Mutating a minibinder against the phosphotransferase system protein HPr

The target, HPr from Eubacteriales: MKTVRISLNSIDKVKSFVNELVKFPDVDFDLVSGRYVIDAKSIMGIFSLDLSKPIDLNIHADANRMDEILSALTPYIIAE

The starting binder, 76 residues long: SFDPKEIFKELEEFIDKLIDLEEGKEQLRLFVLNFKKNFSPKYQKEVKKIVEKILKRPREKMPEEIKELLRKIVNQ

The site on the target combines a helical surface (Ile11, Lys15, Ile43, Met44, Phe47 and Ser48), a loop that includes Leu49, Asp50 and Leu51, and Tyr36 on a strand. The starting binder meets it mainly through its first two helices.

All structures and outcomes here are computed rather than measured, with each mutation's effect inferred from how a predicted interface is rated. Each step is compared with the parent sequence, meaning the best design so far, and its mutations are carried forward only if it ranks better. Residues belong to the binder unless identified as the target's.

1. What does D20G do in a binder loop, where Asp20 has no steady contact with the target? The ranking stays about the same. Glycine makes no lasting contact either, which suggests that the interface depends little on this side chain.

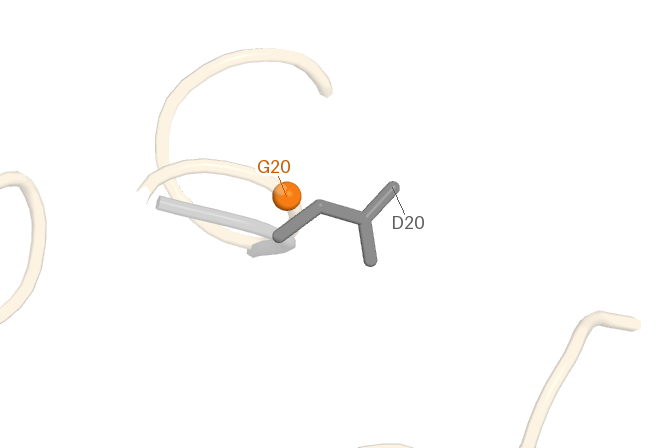
D20G, with the old side chain gray and the new one orange; target residues, blue in the close-ups, are too distant to appear here. Here and below, any dashes link polar atoms that lie close in one sampled model; a bond that most other predictions lack is treated as absent in the text.

2. Asn38 in helix 2 hydrogen bonds to the backbone of target Phe47, Leu49 and Leu51, and rests against that last residue. How does N38I fare? It ranks far worse, and the binder can no longer be placed reliably. Isoleucine has no polar side-chain atoms, so it probably leaves the target's backbone groups without hydrogen-bond partners.

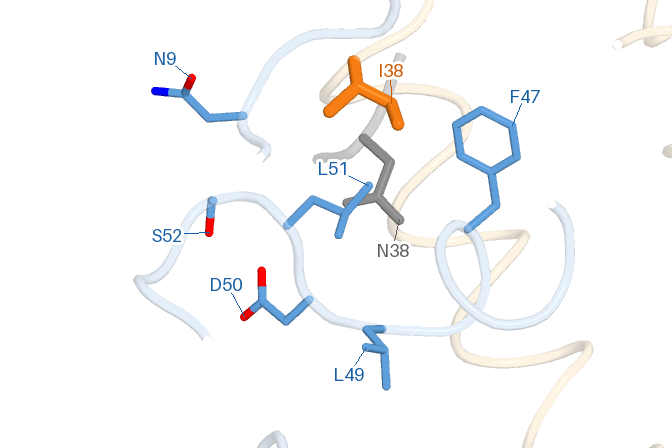
N38I with target Phe47, Leu49, Asp50 and Leu51.

3. K49E reverses a charge in helix 3, where Lys49 makes no regular target contact. What follows? The mutation is computed to be roughly neutral. Glu49 also stays clear of the target, likely too far away for its charge to matter.

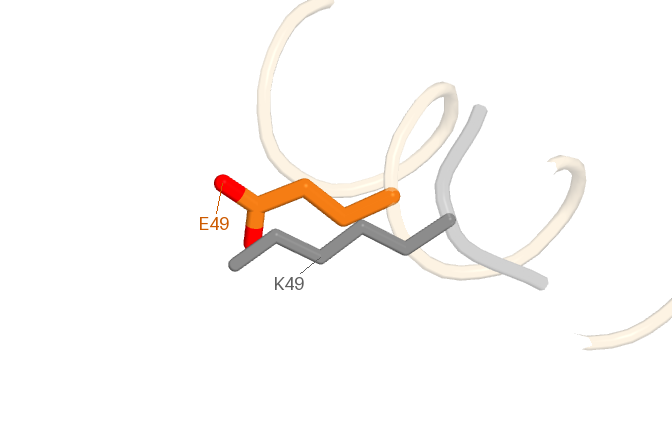
K49E, with no target residue near enough to draw.

4. Leu30 in helix 2 lies against target Tyr36 and Ser48. How does its isomer compare in L30I? The variant ranks worse, and its position on the target is uncertain. Isoleucine branches closer to the backbone, so it may fit this patch or the helix less comfortably despite being similarly hydrophobic.

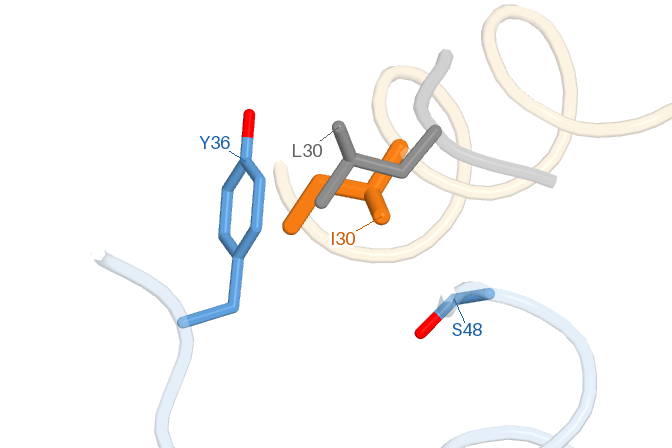
L30I beside target Tyr36 and Ser48.

5. What happens with N34S, given that Asn34 in helix 2 hydrogen bonds to the backbone of target Ser48 and touches target Leu49 and Asp50? This is computed to be unfavorable, and no dependable arrangement of the complex emerges. Serine can form hydrogen bonds but may be too short to reach the same partner.

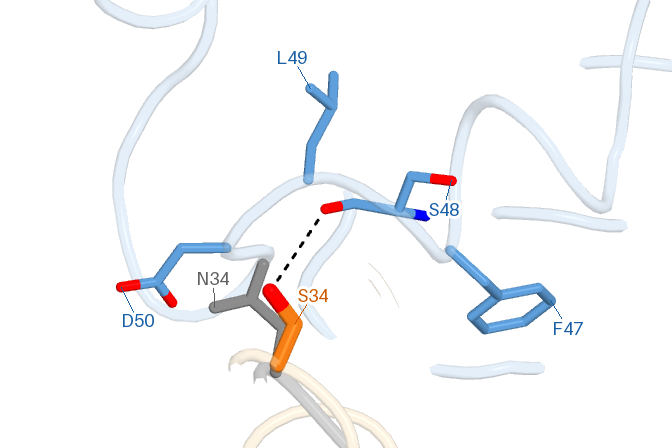
N34S with target Phe47, Ser48, Leu49 and Asp50.

6. Phe39, in the loop after helix 2, sits against target Ile11 and Phe47. Where does F39M rank? It ranks worse than the parent sequence, with a placement too doubtful to read contacts from. A flexible methionine plausibly covers these hydrophobic residues less well than a broad, rigid ring.

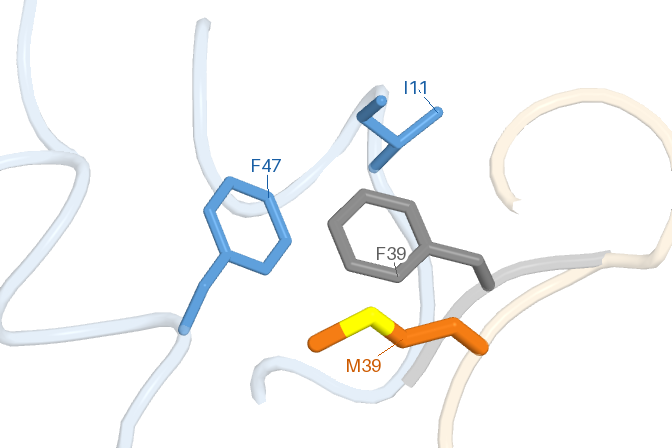
F39M, overlaid on the parent's pose, with target Ile11 and Phe47.

7. Y43F removes the hydroxyl from Tyr43, a helix 3 residue touching target Ile11. What is the effect? The ranking hardly moves. Phe43 keeps the same contact, so the hydroxyl appears to add little.

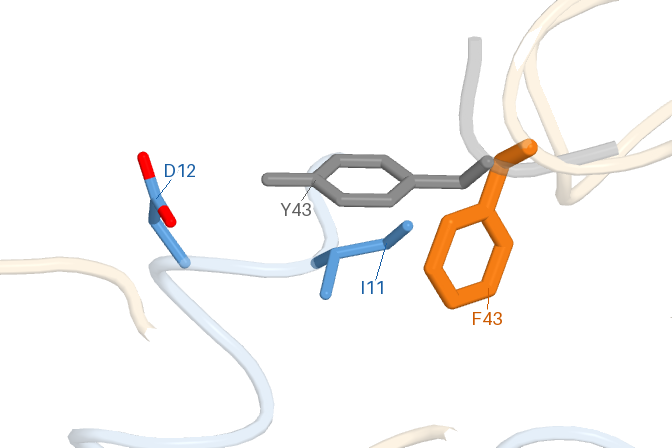
Y43F near target Ile11 and Asp12.

8. Glu6 in helix 1 forms a salt bridge with target Lys15. How does E6Q compare? It comes out about level with the parent sequence. Gln6 has no steady target contact, implying that the lost bridge is worth little, as is common for ion pairs exposed to water.

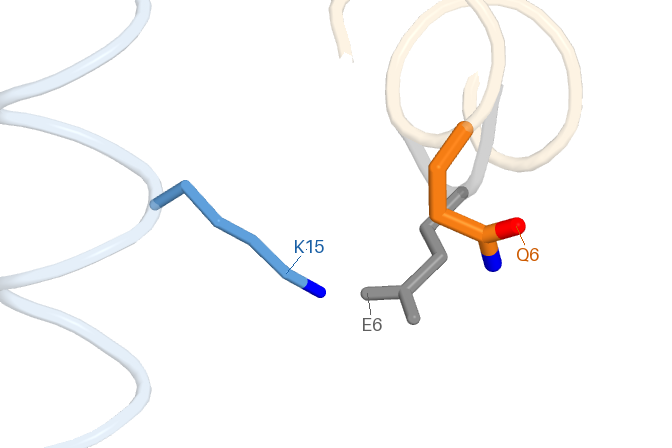
E6Q with target Lys15.

9. Glu10, a helical turn further on, also pairs with target Lys15. What does E10L do? No appreciable change is computed. Leu10 gives up the salt bridge and only grazes target Ile43, so this ion pair also seems dispensable.

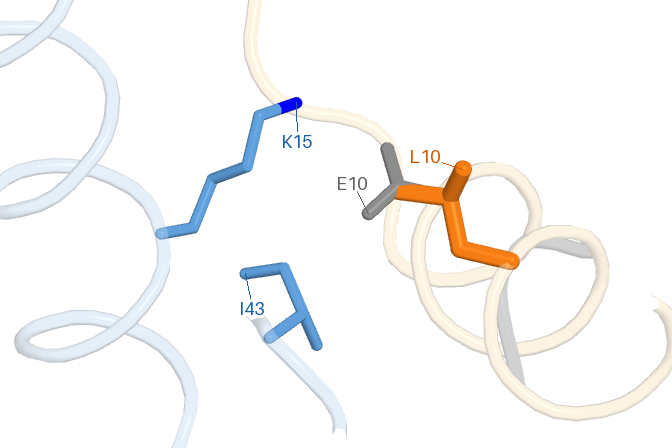
E10L with target Lys15 and Ile43.

10. Phe31 in helix 2 contacts target Met44 and Phe47, Lys37 leans on and forms a salt bridge with target Asp50, and Tyr43 touches target Ile11. What comes of F31Q/K37A/Y43T? The combination ranks far worse and yields no trustworthy pose. Losing hydrophobic surface along with an ion pair could explain this, but no single mutation can be blamed.

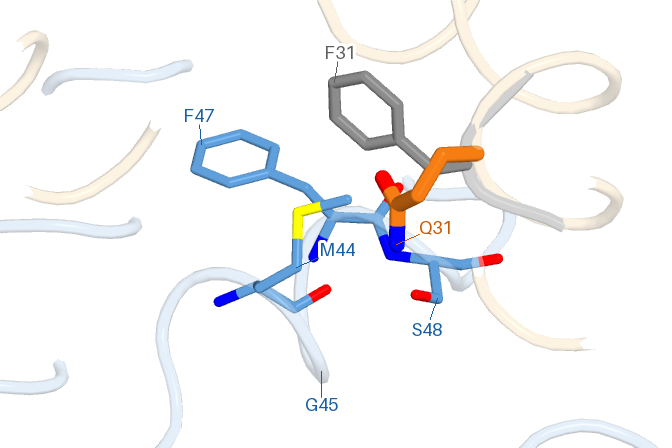
F31Q, overlaid on the parent's pose, with target Met44, Gly45, Phe47 and Ser48.

11. R29P puts proline into helix 2, where Arg29 just brushes target Tyr36. How does it rank? It roughly ties with the parent sequence, and Pro29 has no steady contact. The arginine's contact probably matters little, though the contacts do not explain why a residue that often disrupts helices is tolerated.

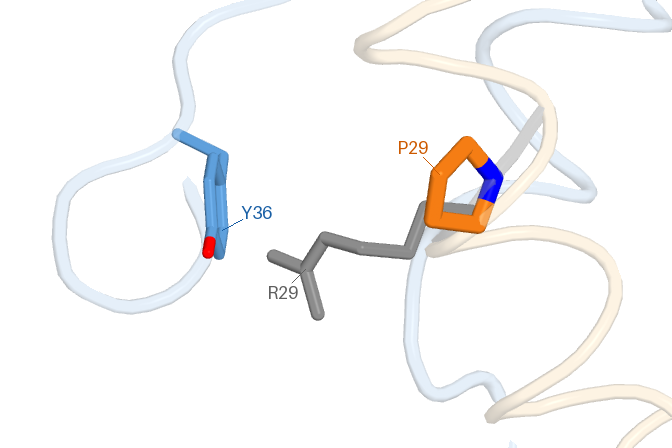
R29P near target Tyr36.

12. What does N38R do in place of the Asn38 amide that bonds to the backbone of target Phe47, Leu49 and Leu51? It is computed to be strongly unfavorable, leaving the binder's placement unresolved. Arginine can donate hydrogen bonds but is much longer. Together with N38I, this suggests that the position needs both compact size and the right polar groups.

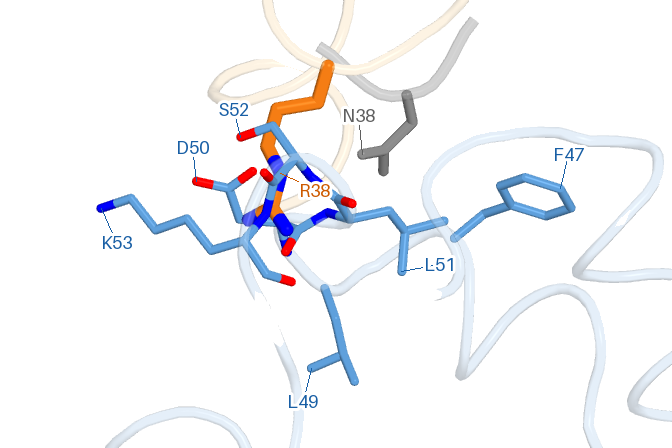
N38R, overlaid on the parent's pose, with target Phe47 and Leu49 through Lys53.

13. Glu10 pairs with target Lys15, Ile15 in helix 1 skims target Met44, and Phe31 lies on target Met44 and Phe47. How does E10N/I15L/F31Y fare? The ranking is essentially unchanged. Asn10 lightly touches target Ile43 and Met44, Leu15 has no steady contact, and Tyr31 keeps the ring's partners while adding target Ser48. Retaining an aromatic ring may be enough, although opposing effects could cancel.

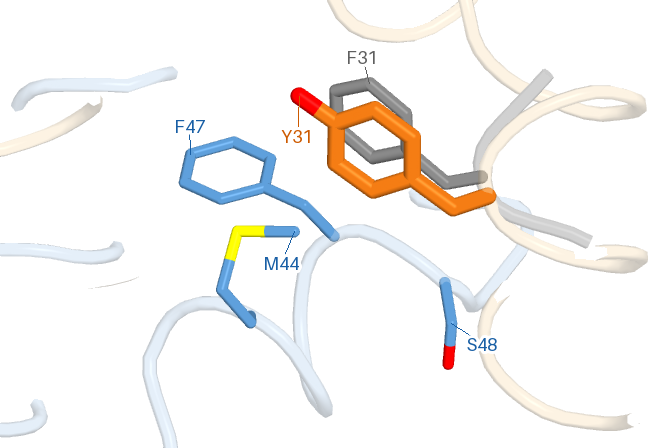
F31Y with target Met44, Phe47 and Ser48.

14. Y43D replaces the helix 3 ring that touches target Ile11 with a short acidic side chain. What results? The mutation is computed to be favorable, and the variant becomes the parent sequence. Asp43 still touches target Ile11, while binder Ile7 gains contact with target Phe47. Since Y43F makes no real difference, smaller size or negative charge may let the binder settle better.

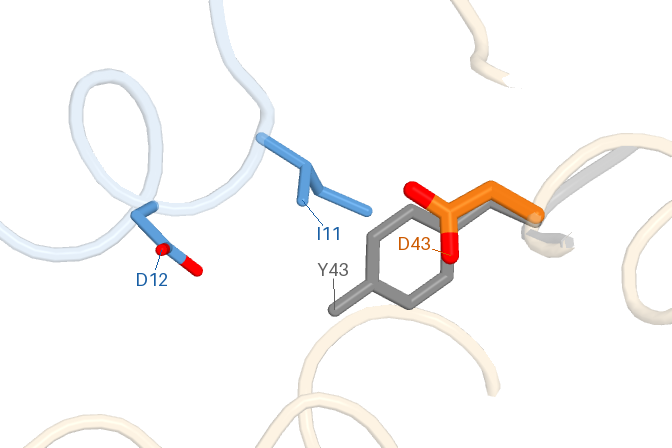
Y43D near target Ile11 and Asp12.

15. Pro4 in helix 1 has no steady contact, while Leu18 in a loop and Gln27 in helix 2 both rest on target Met44. What does P4L/L18E/Q27D do? It ranks better, and all three mutations are carried forward. Leu4 now meets target Ile11, Glu18 leaves the interface, and Asp27 grazes target Ile38, Gly45 and Ser48. Binder Ile7 and Leu28 take up target Met44, while binder Ile7 and Phe8 lose target Ile11 and Glu10 loses its salt bridge. Rearranged hydrophobic packing may underlie the gain, but the mutations' shares cannot be separated.

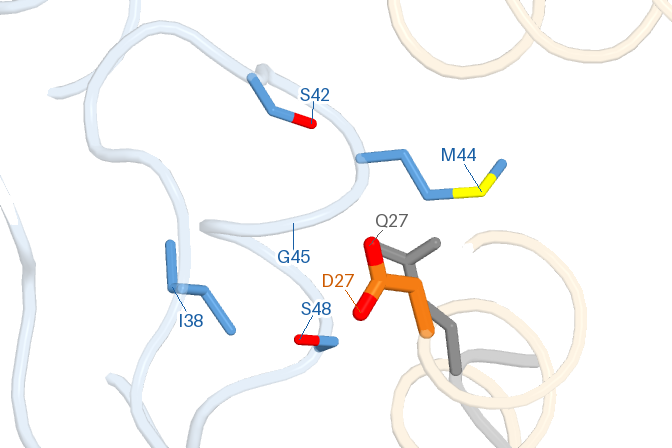
Q27D with target Ile38, Ser42, Met44, Gly45 and Ser48.

16. Phe2, in the opening loop, now touches target Ile11 and Lys15, Phe31 touches target Phe47, and Phe39 touches target Ile11 and Phe47. How does F2Y/F31S/F39V compare? It ranks far worse, with no reliable binding arrangement. Removing the rings at positions 31 and 39 likely uncovers the target's hydrophobic patch, though the added hydroxyl at position 2 could also contribute.

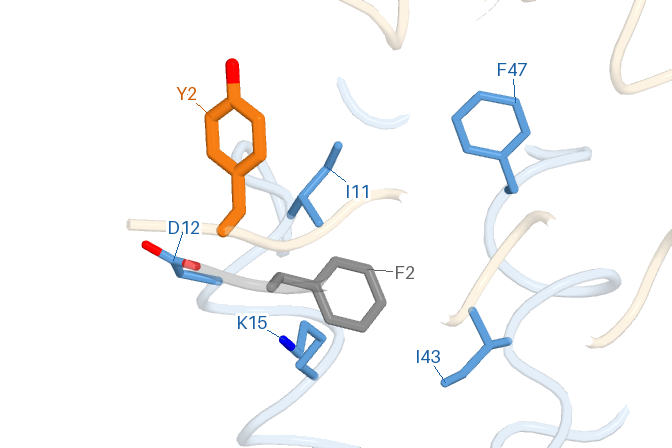
F2Y with target Ile11, Asp12, Lys15, Ile43 and Phe47.

17. Asn34 still bonds to the backbone of target Ser48 and lies against target Leu49 and Asp50. What is the effect of N34E? It is computed to be highly unfavorable, and the pose becomes uncertain. Charged glutamate cannot donate a side-chain hydrogen bond and may repel target Asp50. Taken with N34S, this points to a need for a neutral donor of suitable length.

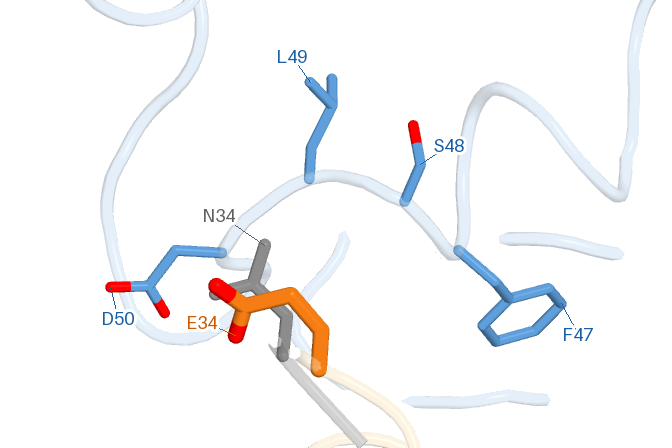
N34E with target Phe47, Ser48, Leu49 and Asp50.

18. E23K reverses a charge in helix 2, where Glu23 has no steady target contact. Where does it rank? It ranks better and is kept in the parent sequence. Lys23 makes no steady contact either, but binder Glu10 gains a hydrogen bond to target Ser42. An indirect electrostatic effect is possible, but the mutated residue's own contacts do not explain the result.

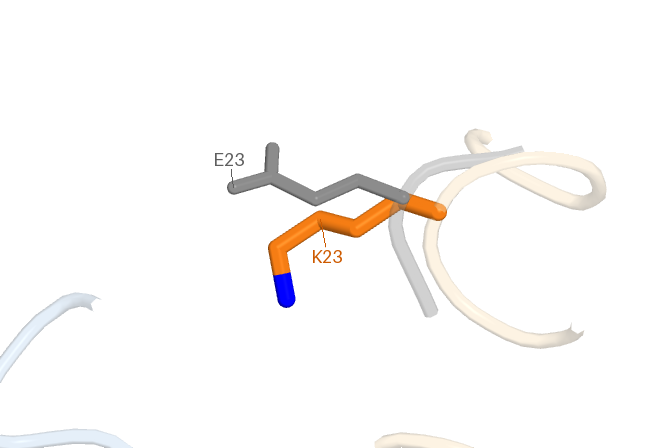
E23K, with no target residue near enough to draw.

The best design overall carries P4L/L18E/E23K/Q27D/Y43D, ranks far better than the start and has a confidently predicted interface. Its sequence is: SFDLKEIFKELEEFIDKEIDLEKGKEDLRLFVLNFKKNFSPKDQKEVKKIVEKILKRPREKMPEEIKELLRKIVNQ

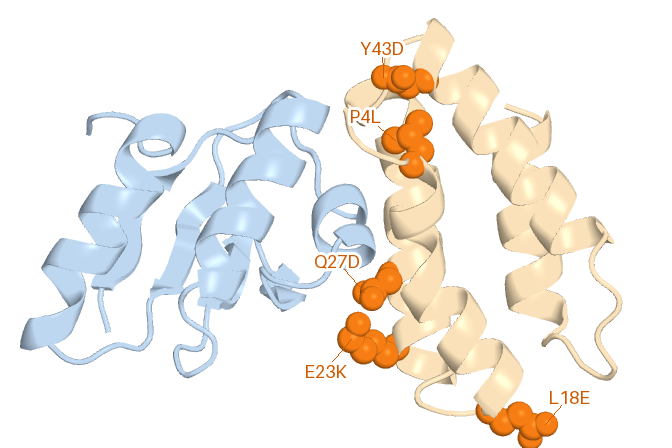
The final complex, with the target pale blue, the binder pale orange and side chains that differ from the start as orange spheres.

Against this target, the predictions favor asparagine at binder positions 34 and 38, where compact amides hydrogen bond to the backbone of target Phe47, Ser48, Leu49 and Leu51. They also favor Leu30 against target Tyr36 and Ser48, and the ring of Phe39 against target Ile11 and Phe47. Binder Phe2, Leu4, Ile7, Leu11, Leu28 and Phe31 complete the modelled hydrophobic cover over target Ile11, Met44 and Phe47, although none is tested alone.

Around that core, the predictions prefer aspartate to an aromatic ring at position 43 and lysine to glutamate at position 23, while either salt bridge to target Lys15 appears individually expendable. The changes to avoid are replacing either asparagine with a shorter, longer, charged or nonpolar side chain, branching near the backbone at position 30, and stripping aromatic rings from around target Phe47.